The target was salivary cystatin-L2 from the tick Ixodes scapularis: ELALRGGYRERSNQDDPEYLELAHYATSTWSAQQPGKTHFDTVVEVLKVETQTVAGTNYRLTLKVAESTCELTSTYNKDTCQANANAAQRTCTTVIYRNLQGEKSISSFECAAA

The starting design was an antibody Fv: VH: QVQLVQSGAEVKKPGSSVKVSCKASGGLSILKIISWVRQAPGQGLEWMGSIDPFDGETNYAQKFQGRVTITADESTSTAYMELSSLRSEDTAVYYCARGDATAPLHWGQGTLVTVSS VL: DIQMTQSPSSVSASVGDRVTITCRASQGISKFLNWYQQKPGKAPKLLIYAASTLLSGVPSRFSGSGSGTDFTLTISSLQPEDFATYYCQQGYNGLTFGQGTKVEIK

Co-folded model of the target and the binder:
């Protein structure tokens, strides 16, 4: 486990492309690993971004997510894998660790009931 | 690939100031910290300070507090380090480096600043 | 500021030798300790971060260990390209470098 240097700090520009990339990474990857899924989930909106310094960075993202049009048998693409028109939206919190070299992993992904 | 390109060598008189620039290819990412580290001839590495370009938050080494100012200009993807009240012992190569708050990772080529009368 | 003390200041070694460099922090820094290699006229190169994690592309003969205040960089079998100066650096509070260890040809 990584040593903590400080607490989480909220970031003001939730629409920054780098945060959106992390959001899509976590959402698509985590949904593909869930039992019974046939389609990737996608990001509808980034609601909050928080960061915490470790050796690397922990990103705690609060997201609106929904099931996408892309089947798990295909390759996820954030630009083409749109939310299904009638998909229920959920609010989720994910923690993503990014090491110094930019390699990512998902520490947690939890959603509230729809 | 990230590239950090620094301004050219400078010769300064004691008592003056120097401002070294560091331009980052691909922008001053809000996920990265810019640090300034100097190295006097034949000597080791000395951290001067760091900036988070997103909010402009700085952290300075105690030795340089009051003499160093680190800034970032997002529109030009450039970070700056200004050192005032120069003395001969400030003669050094000045590096900028990009990484996280704990570790500089990608380094610029260095800028030689010579302080002499 | 946190003081970082490296030893030795220099080591004279032959190709194939095992080289060990130590670094001591003036207070606990957990695992926020990095190791750099610097060759003359070049910027430093990060080898190891978080005490023991090798950057991609760094040869496996380099290893790091330690936590708290005492840290070690080991080169298991010195190669010709490893003759350089090595620095430790803490990232726990601000950044502080050790004074460096020059590894030179015996």
């Amino acid at each position: 486990e990584l040593a903590l240097r400080g607490g989480y700090r909220e970031r003001s520009n939730q629409d920054d492309p780098e945060y959106l990339e992390l959001a899509h990474y976590a959402t698509s990857t985590w949904s593909a690993q869930q039992p019974g899924k046939t389609h990737f989930d996608t990001v509808v909106e980034v609601l909050k971004v928080e960061t915490q310094t470790v050796a690397g960075t922990n990103y705690r993202l609060t997201l609106k997510v929904a099931e996408s049009t892309c089947e798990l048998t295909s390759t996820y693409n954030k630009d083409t894998c749109q939310a299904n028109a009638n998909a229920a939206q959920r609010t989720c919190t994910t923690v993503i660790y990014r090491n110094l070299q930019g390699e990512k992993s998902i520490s947690s992904f939890e959603c509230a009931a729809a | 690939q990230v590239q950090l390109v620094q301004s050219g060598a400078e010769v300064k008189k004691p008592g003056s100031s120097v401002k070294v620039s560091c331009k980052a290819s691909g922008g001053l990412s809000i996920l990265k910290i810019i640090s300034w580290v100097r190295q006097a001839p034949g000597q080791g590495l000395e951290w001067m300070g760091s900036i988070d370009p997103f909010d402009g938050e700085t952290n300075y080494a105690q030795k340089f507090q009051g003499r160093v100012t680190i800034t970032a200009d997002e529109s030009t993807s450039t970070a700056y380090m200004e050192l005032s009240s120069l003395r001969s012992e400030d003669t050094a190569v000045y590096y900028c480096a990009r990484g996280d708050a704990t570790a500089p990772l990608h380094w610029g080529q260095g800028t030689l600043v010579t302080v002499s009368s | 500021d946190i003081q970082m003390t490296q030893s030795p200041s220099s080591v004279s070694a032959s190709v194939g030798d095992r080289v060990t460099i130590t670094c001591r922090a003036s207070q606990g820094i957990s695992k926020f300790l990095n190791w750099y290699q610097q060759k003359p006229g070049k910027a430093p190169k990060l080898l190891i971060y978080a005490a023991s994690t090798l950057l991609s592309g760094v040869p496996s003969r380099f290893s790091g260990s330690g936590s708290g205040t005492d840290f070690t960089l080991t080169i298991s079998s010195l190669q010709p390209e490893d003759f350089a100066t090595y620095y430790c650096q803490q990232g726990y509070n601000g950044l502080t470098f050790g004074q460096g260890t020059k590894v030179e040809i015996k």

The site took in the target's N-terminal stretch (Ala3 to Arg5), a polar loop bearing Arg9, Arg11, Asn13 and Asp16, and a helix presenting Glu18, Tyr19 and Leu22. Two further loops with their flanking strands, Thr53 to Tyr59 and Arg98 to Gln101, completed it. Target residues have no prefix, while antibody residues carry H: or L: and are numbered sequentially along the heavy or light chain. Nothing was measured: all structures were predicted, and each outcome came from comparing modelled interfaces. Every variant was built on and compared with the parent, the best design at that point.

H:Lys32Gln was expected to enhance affinity. In the starting design, this CDR-H1 lysine held its positive charge close to that of Arg98. Glutamine, polar but neutral, only grazed the arginine, so the gain probably came from removing repulsion. Elsewhere, H:Ile30 gained a backbone hydrogen bond to Glu18 and L:Tyr92 lost one to Arg5. The variant became the parent.

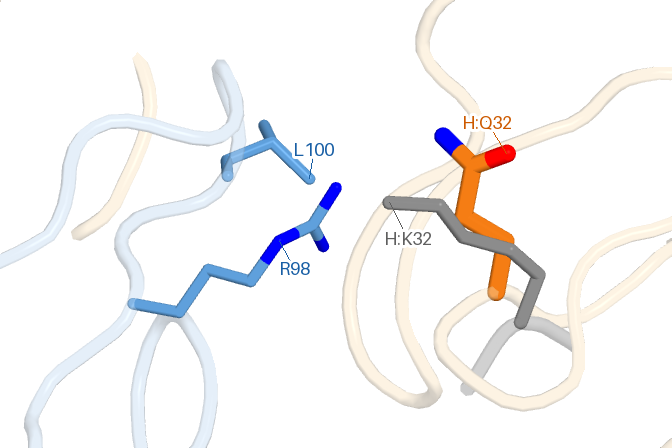
H:Lys32Gln beside Arg98 and Leu100, with the old side chain in gray, the new one in orange and target residues in blue. Throughout, dashed lines are the polar contacts of just the one model drawn; the discussion ignores those that don't recur across predictions.

H:Leu31Phe made the design more likely to bind, by the model. The CDR-H1 leucine rested against Glu18, Tyr19, Leu22, Tyr59 and Arg98, and phenylalanine met the same residues. A broader, aromatic side chain may have filled this tyrosine-lined patch between helix and strands more fully. The substitution was carried forward with H:Lys32Gln.

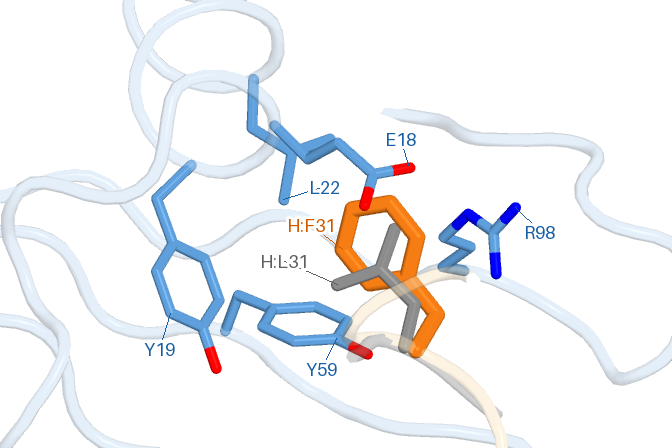
H:Leu31Phe among Glu18, Tyr19, Leu22, Tyr59 and Arg98.

With L:Gly91Asp, predicted affinity fell sharply. The CDR-L3 glycine had hydrogen-bonded to Arg5 through its backbone, and the variant could not be placed reliably on the target. An acid near an arginine can look attractive, but there may have been too little room for a side chain here.

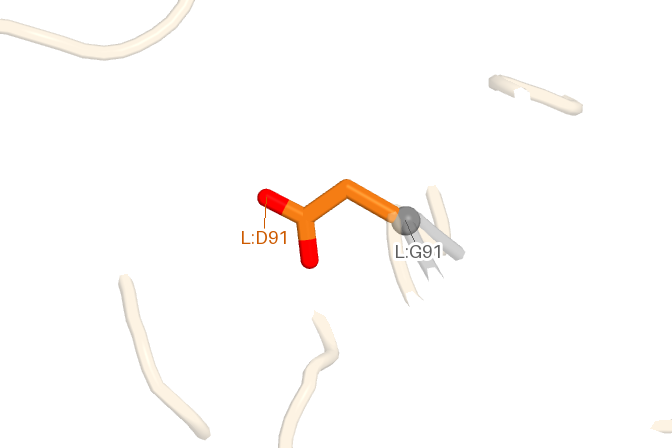
L:Gly91Asp, laid onto the parent's pose.

H:Leu105Trp was far less likely to bind in the model. This CDR-H3 leucine was one of several residues gathered around the target's Leu100. The variant had no dependable binding geometry, so its contacts were unknown. Tryptophan is also hydrophobic, but its rigid double ring was plausibly too large for the cluster.

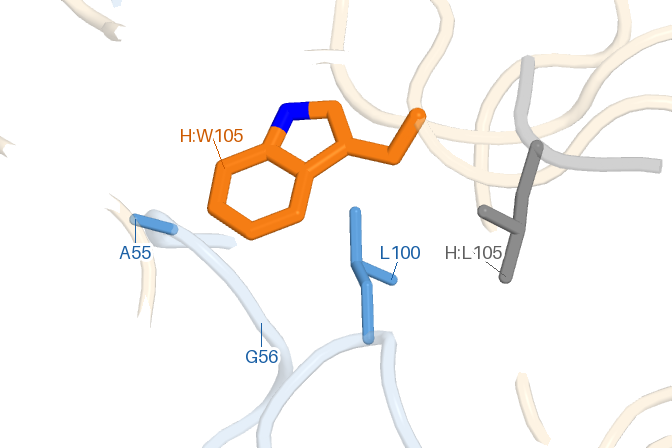
H:Leu105Trp with Ala55, Gly56 and Leu100.

At the same position, H:Leu105Lys was expected to reduce affinity. Where leucine had pressed against Leu100, lysine only brushed Leu100 and Gln101, and H:Phe31 also lost its packing against Tyr19. A flexible lysine may have been easier to accommodate than tryptophan, while still being a poor partner for a nonpolar side chain.

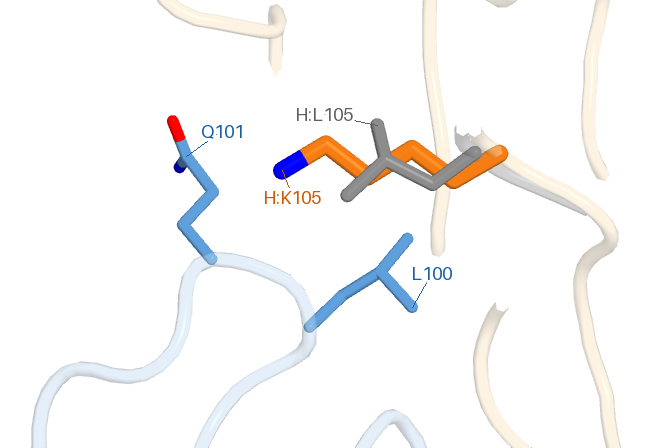
H:Leu105Lys beside Leu100 and Gln101.

L:Ser56Tyr left predicted affinity about where it was. The CDR-L2 serine made only glancing contact with Gln101 in the parent, whereas tyrosine formed a backbone hydrogen bond to it. Serine had made such a bond in the starting design, so the interaction did not require an aromatic ring. The parent was kept.

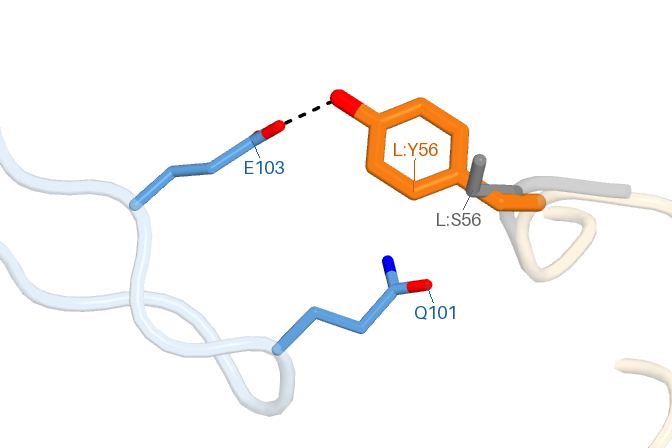
L:Ser56Tyr near Gln101 and Glu103.

L:Ser56Leu was, by the model, about as likely to bind as the parent and was not adopted. Leucine skimmed Gln101 just as serine had. A close approach between two negative charges, H:Glu74 and Asp16, disappeared without evident benefit. With small polar, aromatic and aliphatic residues faring alike, this looked like a tolerant position at the rim.

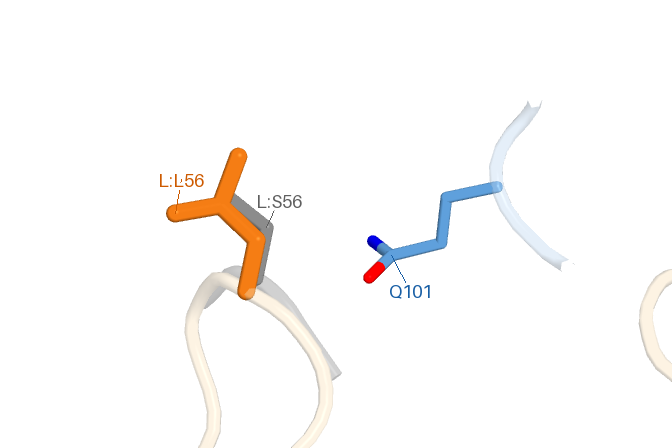
L:Ser56Leu next to Gln101.

H:Asp100Arg was expected to reduce affinity greatly. The CDR-H3 aspartate had hydrogen-bonded to the backbone of Gly56 while lying against Leu100; with arginine, the model settled on no credible complex. Replacing a short hydrogen-bond acceptor with a long donor probably broke that fit, and may also have put a positive charge near Arg98.

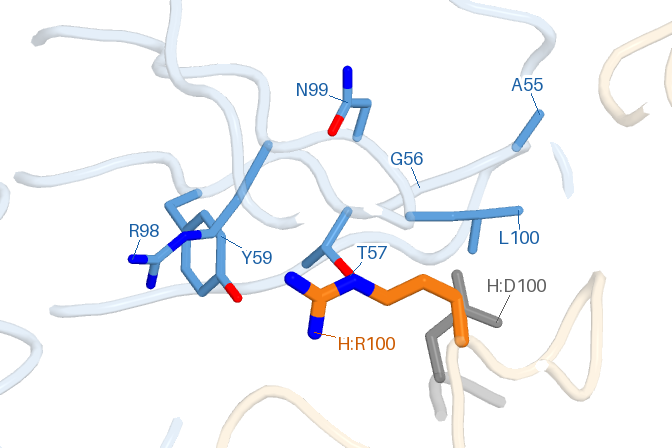
H:Asp100Arg with target residues including Gly56, Tyr59, Arg98 and Leu100.

H:Gly99Thr made binding much less likely in the model. Glycine at this CDR-H3 position lay just within reach of Leu100, and the threonine variant's placement was too uncertain to interpret. A residue with so little contact can still matter, since glycine permits close packing and backbone angles that a branched side chain resists.

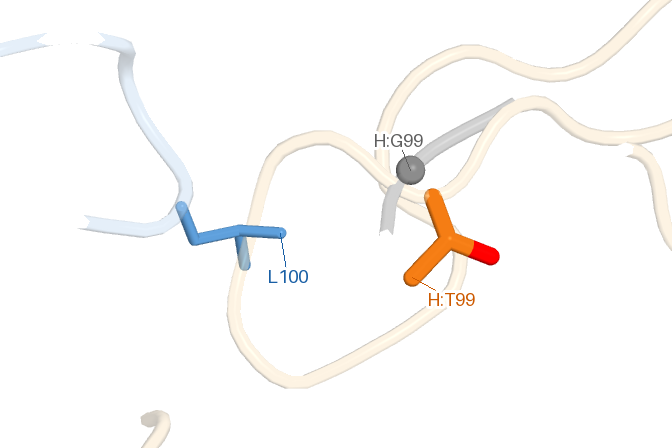
H:Gly99Thr, laid onto the parent's pose, with Leu100.

L:Gly94Asp had no appreciable effect on expected affinity. The CDR-L3 glycine had no consistent contact with the target, and aspartate reached only the edge of Arg5, without a salt bridge. The H:Glu74 approach to Asp16 was again absent. The new charge probably remained mostly in solvent, and it was not retained.

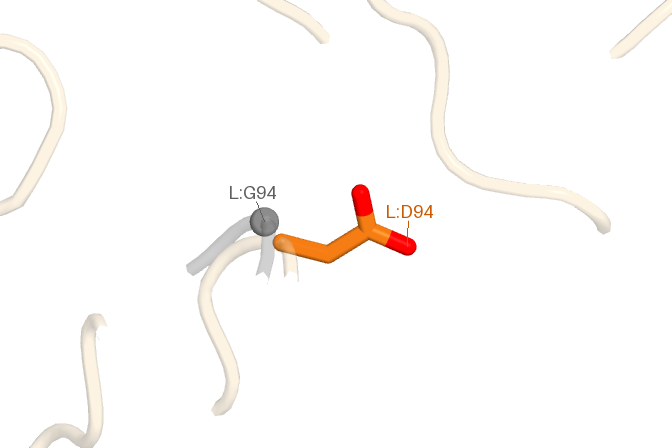
L:Gly94Asp in close-up.

For L:Tyr92Ser, the modelled likelihood of binding was essentially unchanged. The CDR-L3 tyrosine lightly touched Leu4 and Arg5, while serine made a backbone hydrogen bond to Arg5. Either the ring contributed little or the bond offset its loss. Tyrosine stayed in the parent.

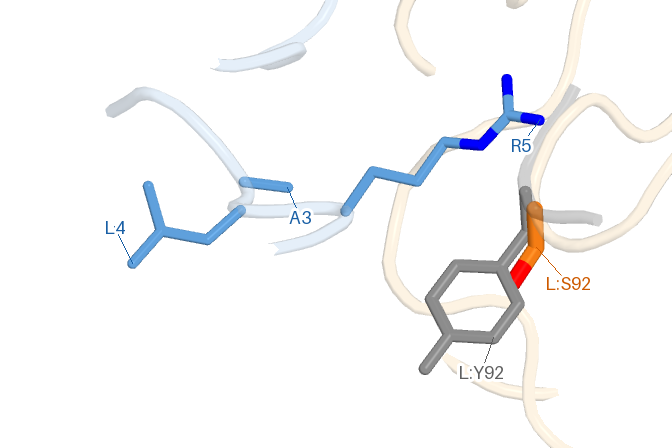
L:Tyr92Ser alongside Ala3, Leu4 and Arg5.

H:Gly99Tyr brought a large drop in predicted affinity. Glycine's marginal contact with Leu100 gave way to a complex that could not be modelled with confidence. Since threonine and tyrosine differ so much in shape, their shared result suggested that CDR-H3 needed glycine's small size or backbone freedom here.

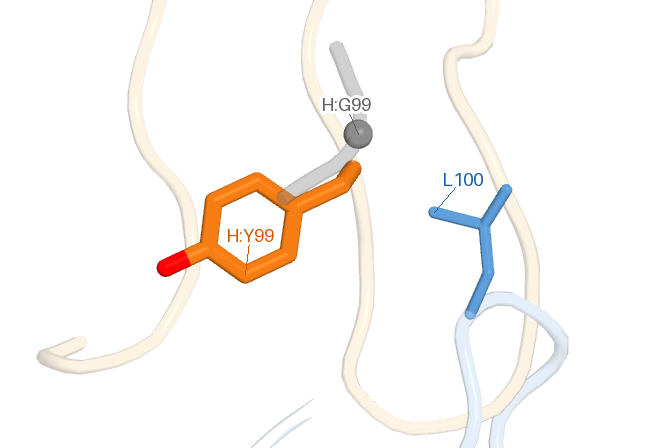
H:Gly99Tyr, superimposed on the parent's pose, with Leu100.

L:Tyr49Asp was far less likely to bind, according to the model. Although a framework residue, the tyrosine leaned directly on Leu100, and no trustworthy arrangement emerged with aspartate. The substitution presumably removed one wall of the nonpolar enclosure around Leu100 and left a charge that would be costly to bury.

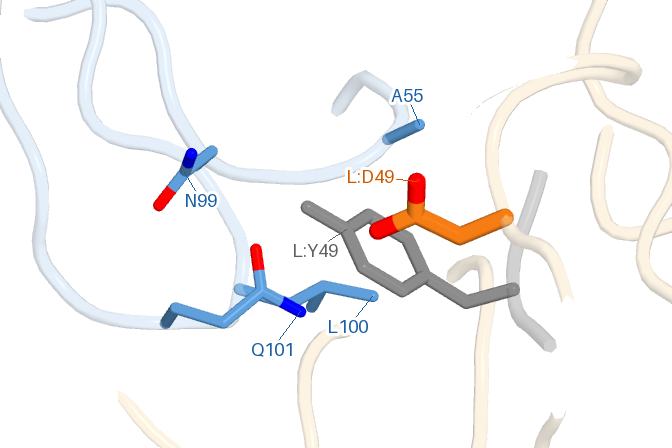
L:Tyr49Asp with Ala55, Asn99, Leu100 and Gln101.

L:Ser30Phe was expected to reduce affinity. The CDR-L1 serine scarcely reached Ala3, whereas phenylalanine packed against it, so the contacts did not explain the loss. Added contact at the target's N-terminus was not enough to make a better design.

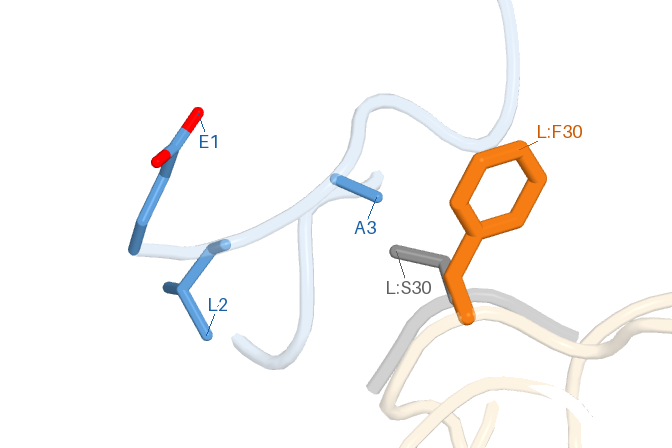
L:Ser30Phe near Glu1, Leu2 and Ala3.

H:Phe31Pro lowered predicted affinity steeply. The ring's contacts with Glu18, Tyr19, Leu22, Tyr59 and Arg98 vanished, and proline sat against Arg11 instead. Also lost were the H:Ser29 hydrogen bond to Glu18, the packing of H:Ile30 against Asp16 and the H:Asp55 salt bridge to Arg11, although H:Phe54 gained packing against Asn13. Such widespread changes suggested that proline's constrained backbone had shifted CDR-H1, on top of removing a large hydrophobic side chain.

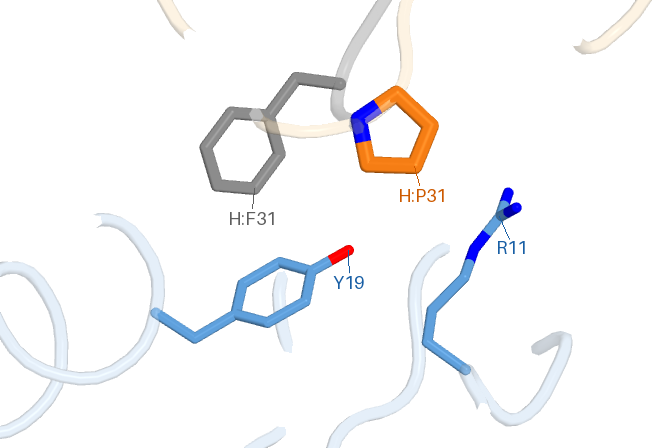
H:Phe31Pro with Arg11 and Tyr19, the parent laid onto the variant's pose.

H:Phe54Asp was expected to enhance affinity. In the parent, this CDR-H2 phenylalanine made only faint contact with Asn13 and Asp16. Aspartate nestled against Arg11 and Tyr19, formed a salt bridge with Arg11, and hydrogen-bonded to Asn13 and Tyr19. A short carboxylate seemed better matched than a nonpolar ring to this group of hydrogen-bond donors, and it extended the acidic face that CDR-H2 already turned toward Arg9 and Arg11. This variant became the parent.

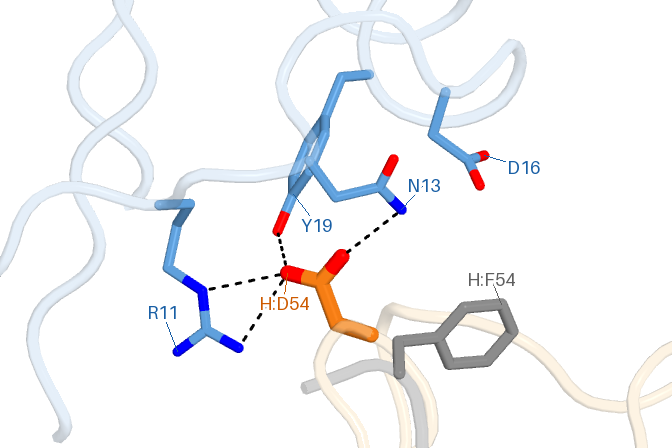
H:Phe54Asp among Arg11, Asn13, Asp16 and Tyr19.

By the model, L:Gly91Ser was less likely to bind than the new parent. Serine preserved glycine's backbone hydrogen bond to Arg5, but H:Thr102 no longer packed against Arg5, nor H:Leu105 against Leu100. L:Leu55 gained packing against Gln101. Even a small side chain here appeared to disturb the seating of CDR-H3.

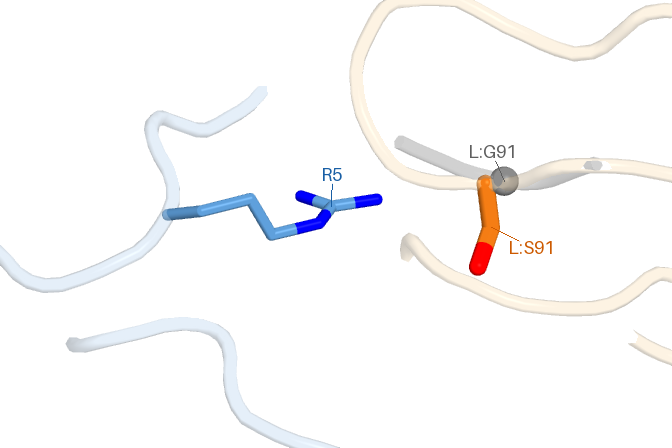
L:Gly91Ser beside Arg5.

L:Gly91Ala reduced expected affinity. The backbone bond to Arg5 again survived, with the same CDR-H3 losses and the same gain at L:Leu55. Because alanine lacks serine's hydroxyl, the likely problem was having any side chain at all, which also fitted the larger penalty seen earlier with aspartate. Glycine was kept.

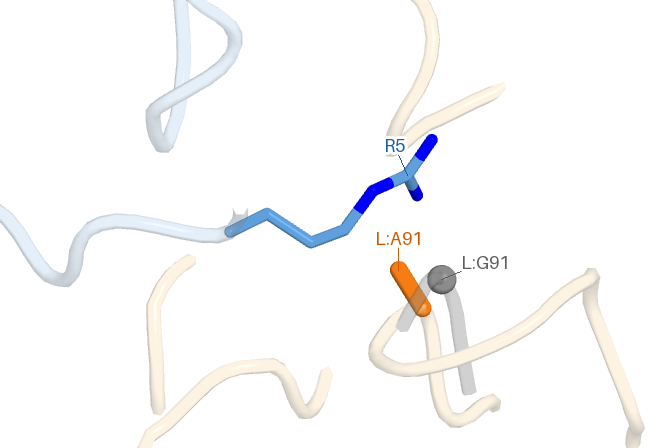
L:Gly91Ala beside Arg5.

The best design overall carried H:Leu31Phe + H:Lys32Gln + H:Phe54Asp. Its interface was predicted with confidence, and by the model it was far more likely to bind than the starting design.

Its sequence was: VH: QVQLVQSGAEVKKPGSSVKVSCKASGGLSIFQIISWVRQAPGQGLEWMGSIDPDDGETNYAQKFQGRVTITADESTSTAYMELSSLRSEDTAVYYCARGDATAPLHWGQGTLVTVSS VL: DIQMTQSPSSVSASVGDRVTITCRASQGISKFLNWYQQKPGKAPKLLIYAASTLLSGVPSRFSGSGSGTDFTLTISSLQPEDFATYYCQQGYNGLTFGQGTKVEIK

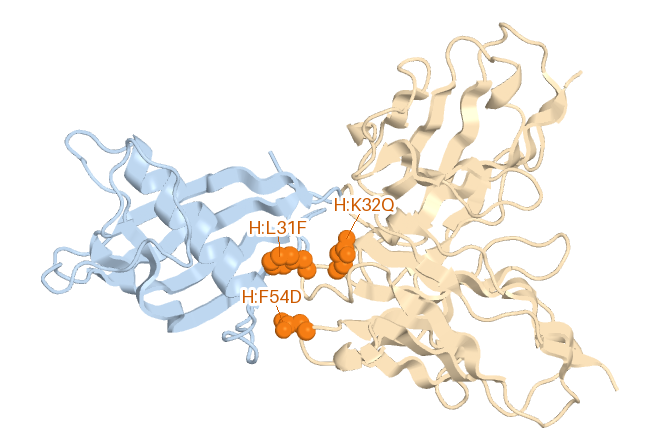
The whole final complex, with the target in pale blue, the antibody in pale orange and the side chains of H:Leu31Phe + H:Lys32Gln + H:Phe54Asp as orange spheres.

Against this target, the predictions favored a large hydrophobic side chain facing Tyr19, Leu22 and Tyr59, with H:Phe31 preferred to leucine, and the neutral H:Gln32 over lysine beside Arg98. At Arg9 and Arg11 they favored acids: H:Asp52, H:Asp54, H:Asp55 and H:Glu57 all formed salt bridges there, though only H:Asp54 was tested individually. Around Leu100 they favored the aromatic L:Tyr49 and the medium-sized aliphatic H:Leu105, with H:Asp100 bonded to the backbone of Gly56. The target's N-terminal stretch was held by the ring of L:Phe32, which was never varied, and by backbone bonds from H:Ala101 and L:Gly91 to Arg5.

The predictions were indifferent to the substitutions tried at L:Ser56, L:Tyr92 and L:Gly94. They disfavored proline in place of H:Phe31, an aromatic ring in place of L:Ser30, and new charge, reversed charge or extra bulk in the cluster around Leu100. At H:Gly99 and L:Gly91, they preferred glycine to every replacement tried.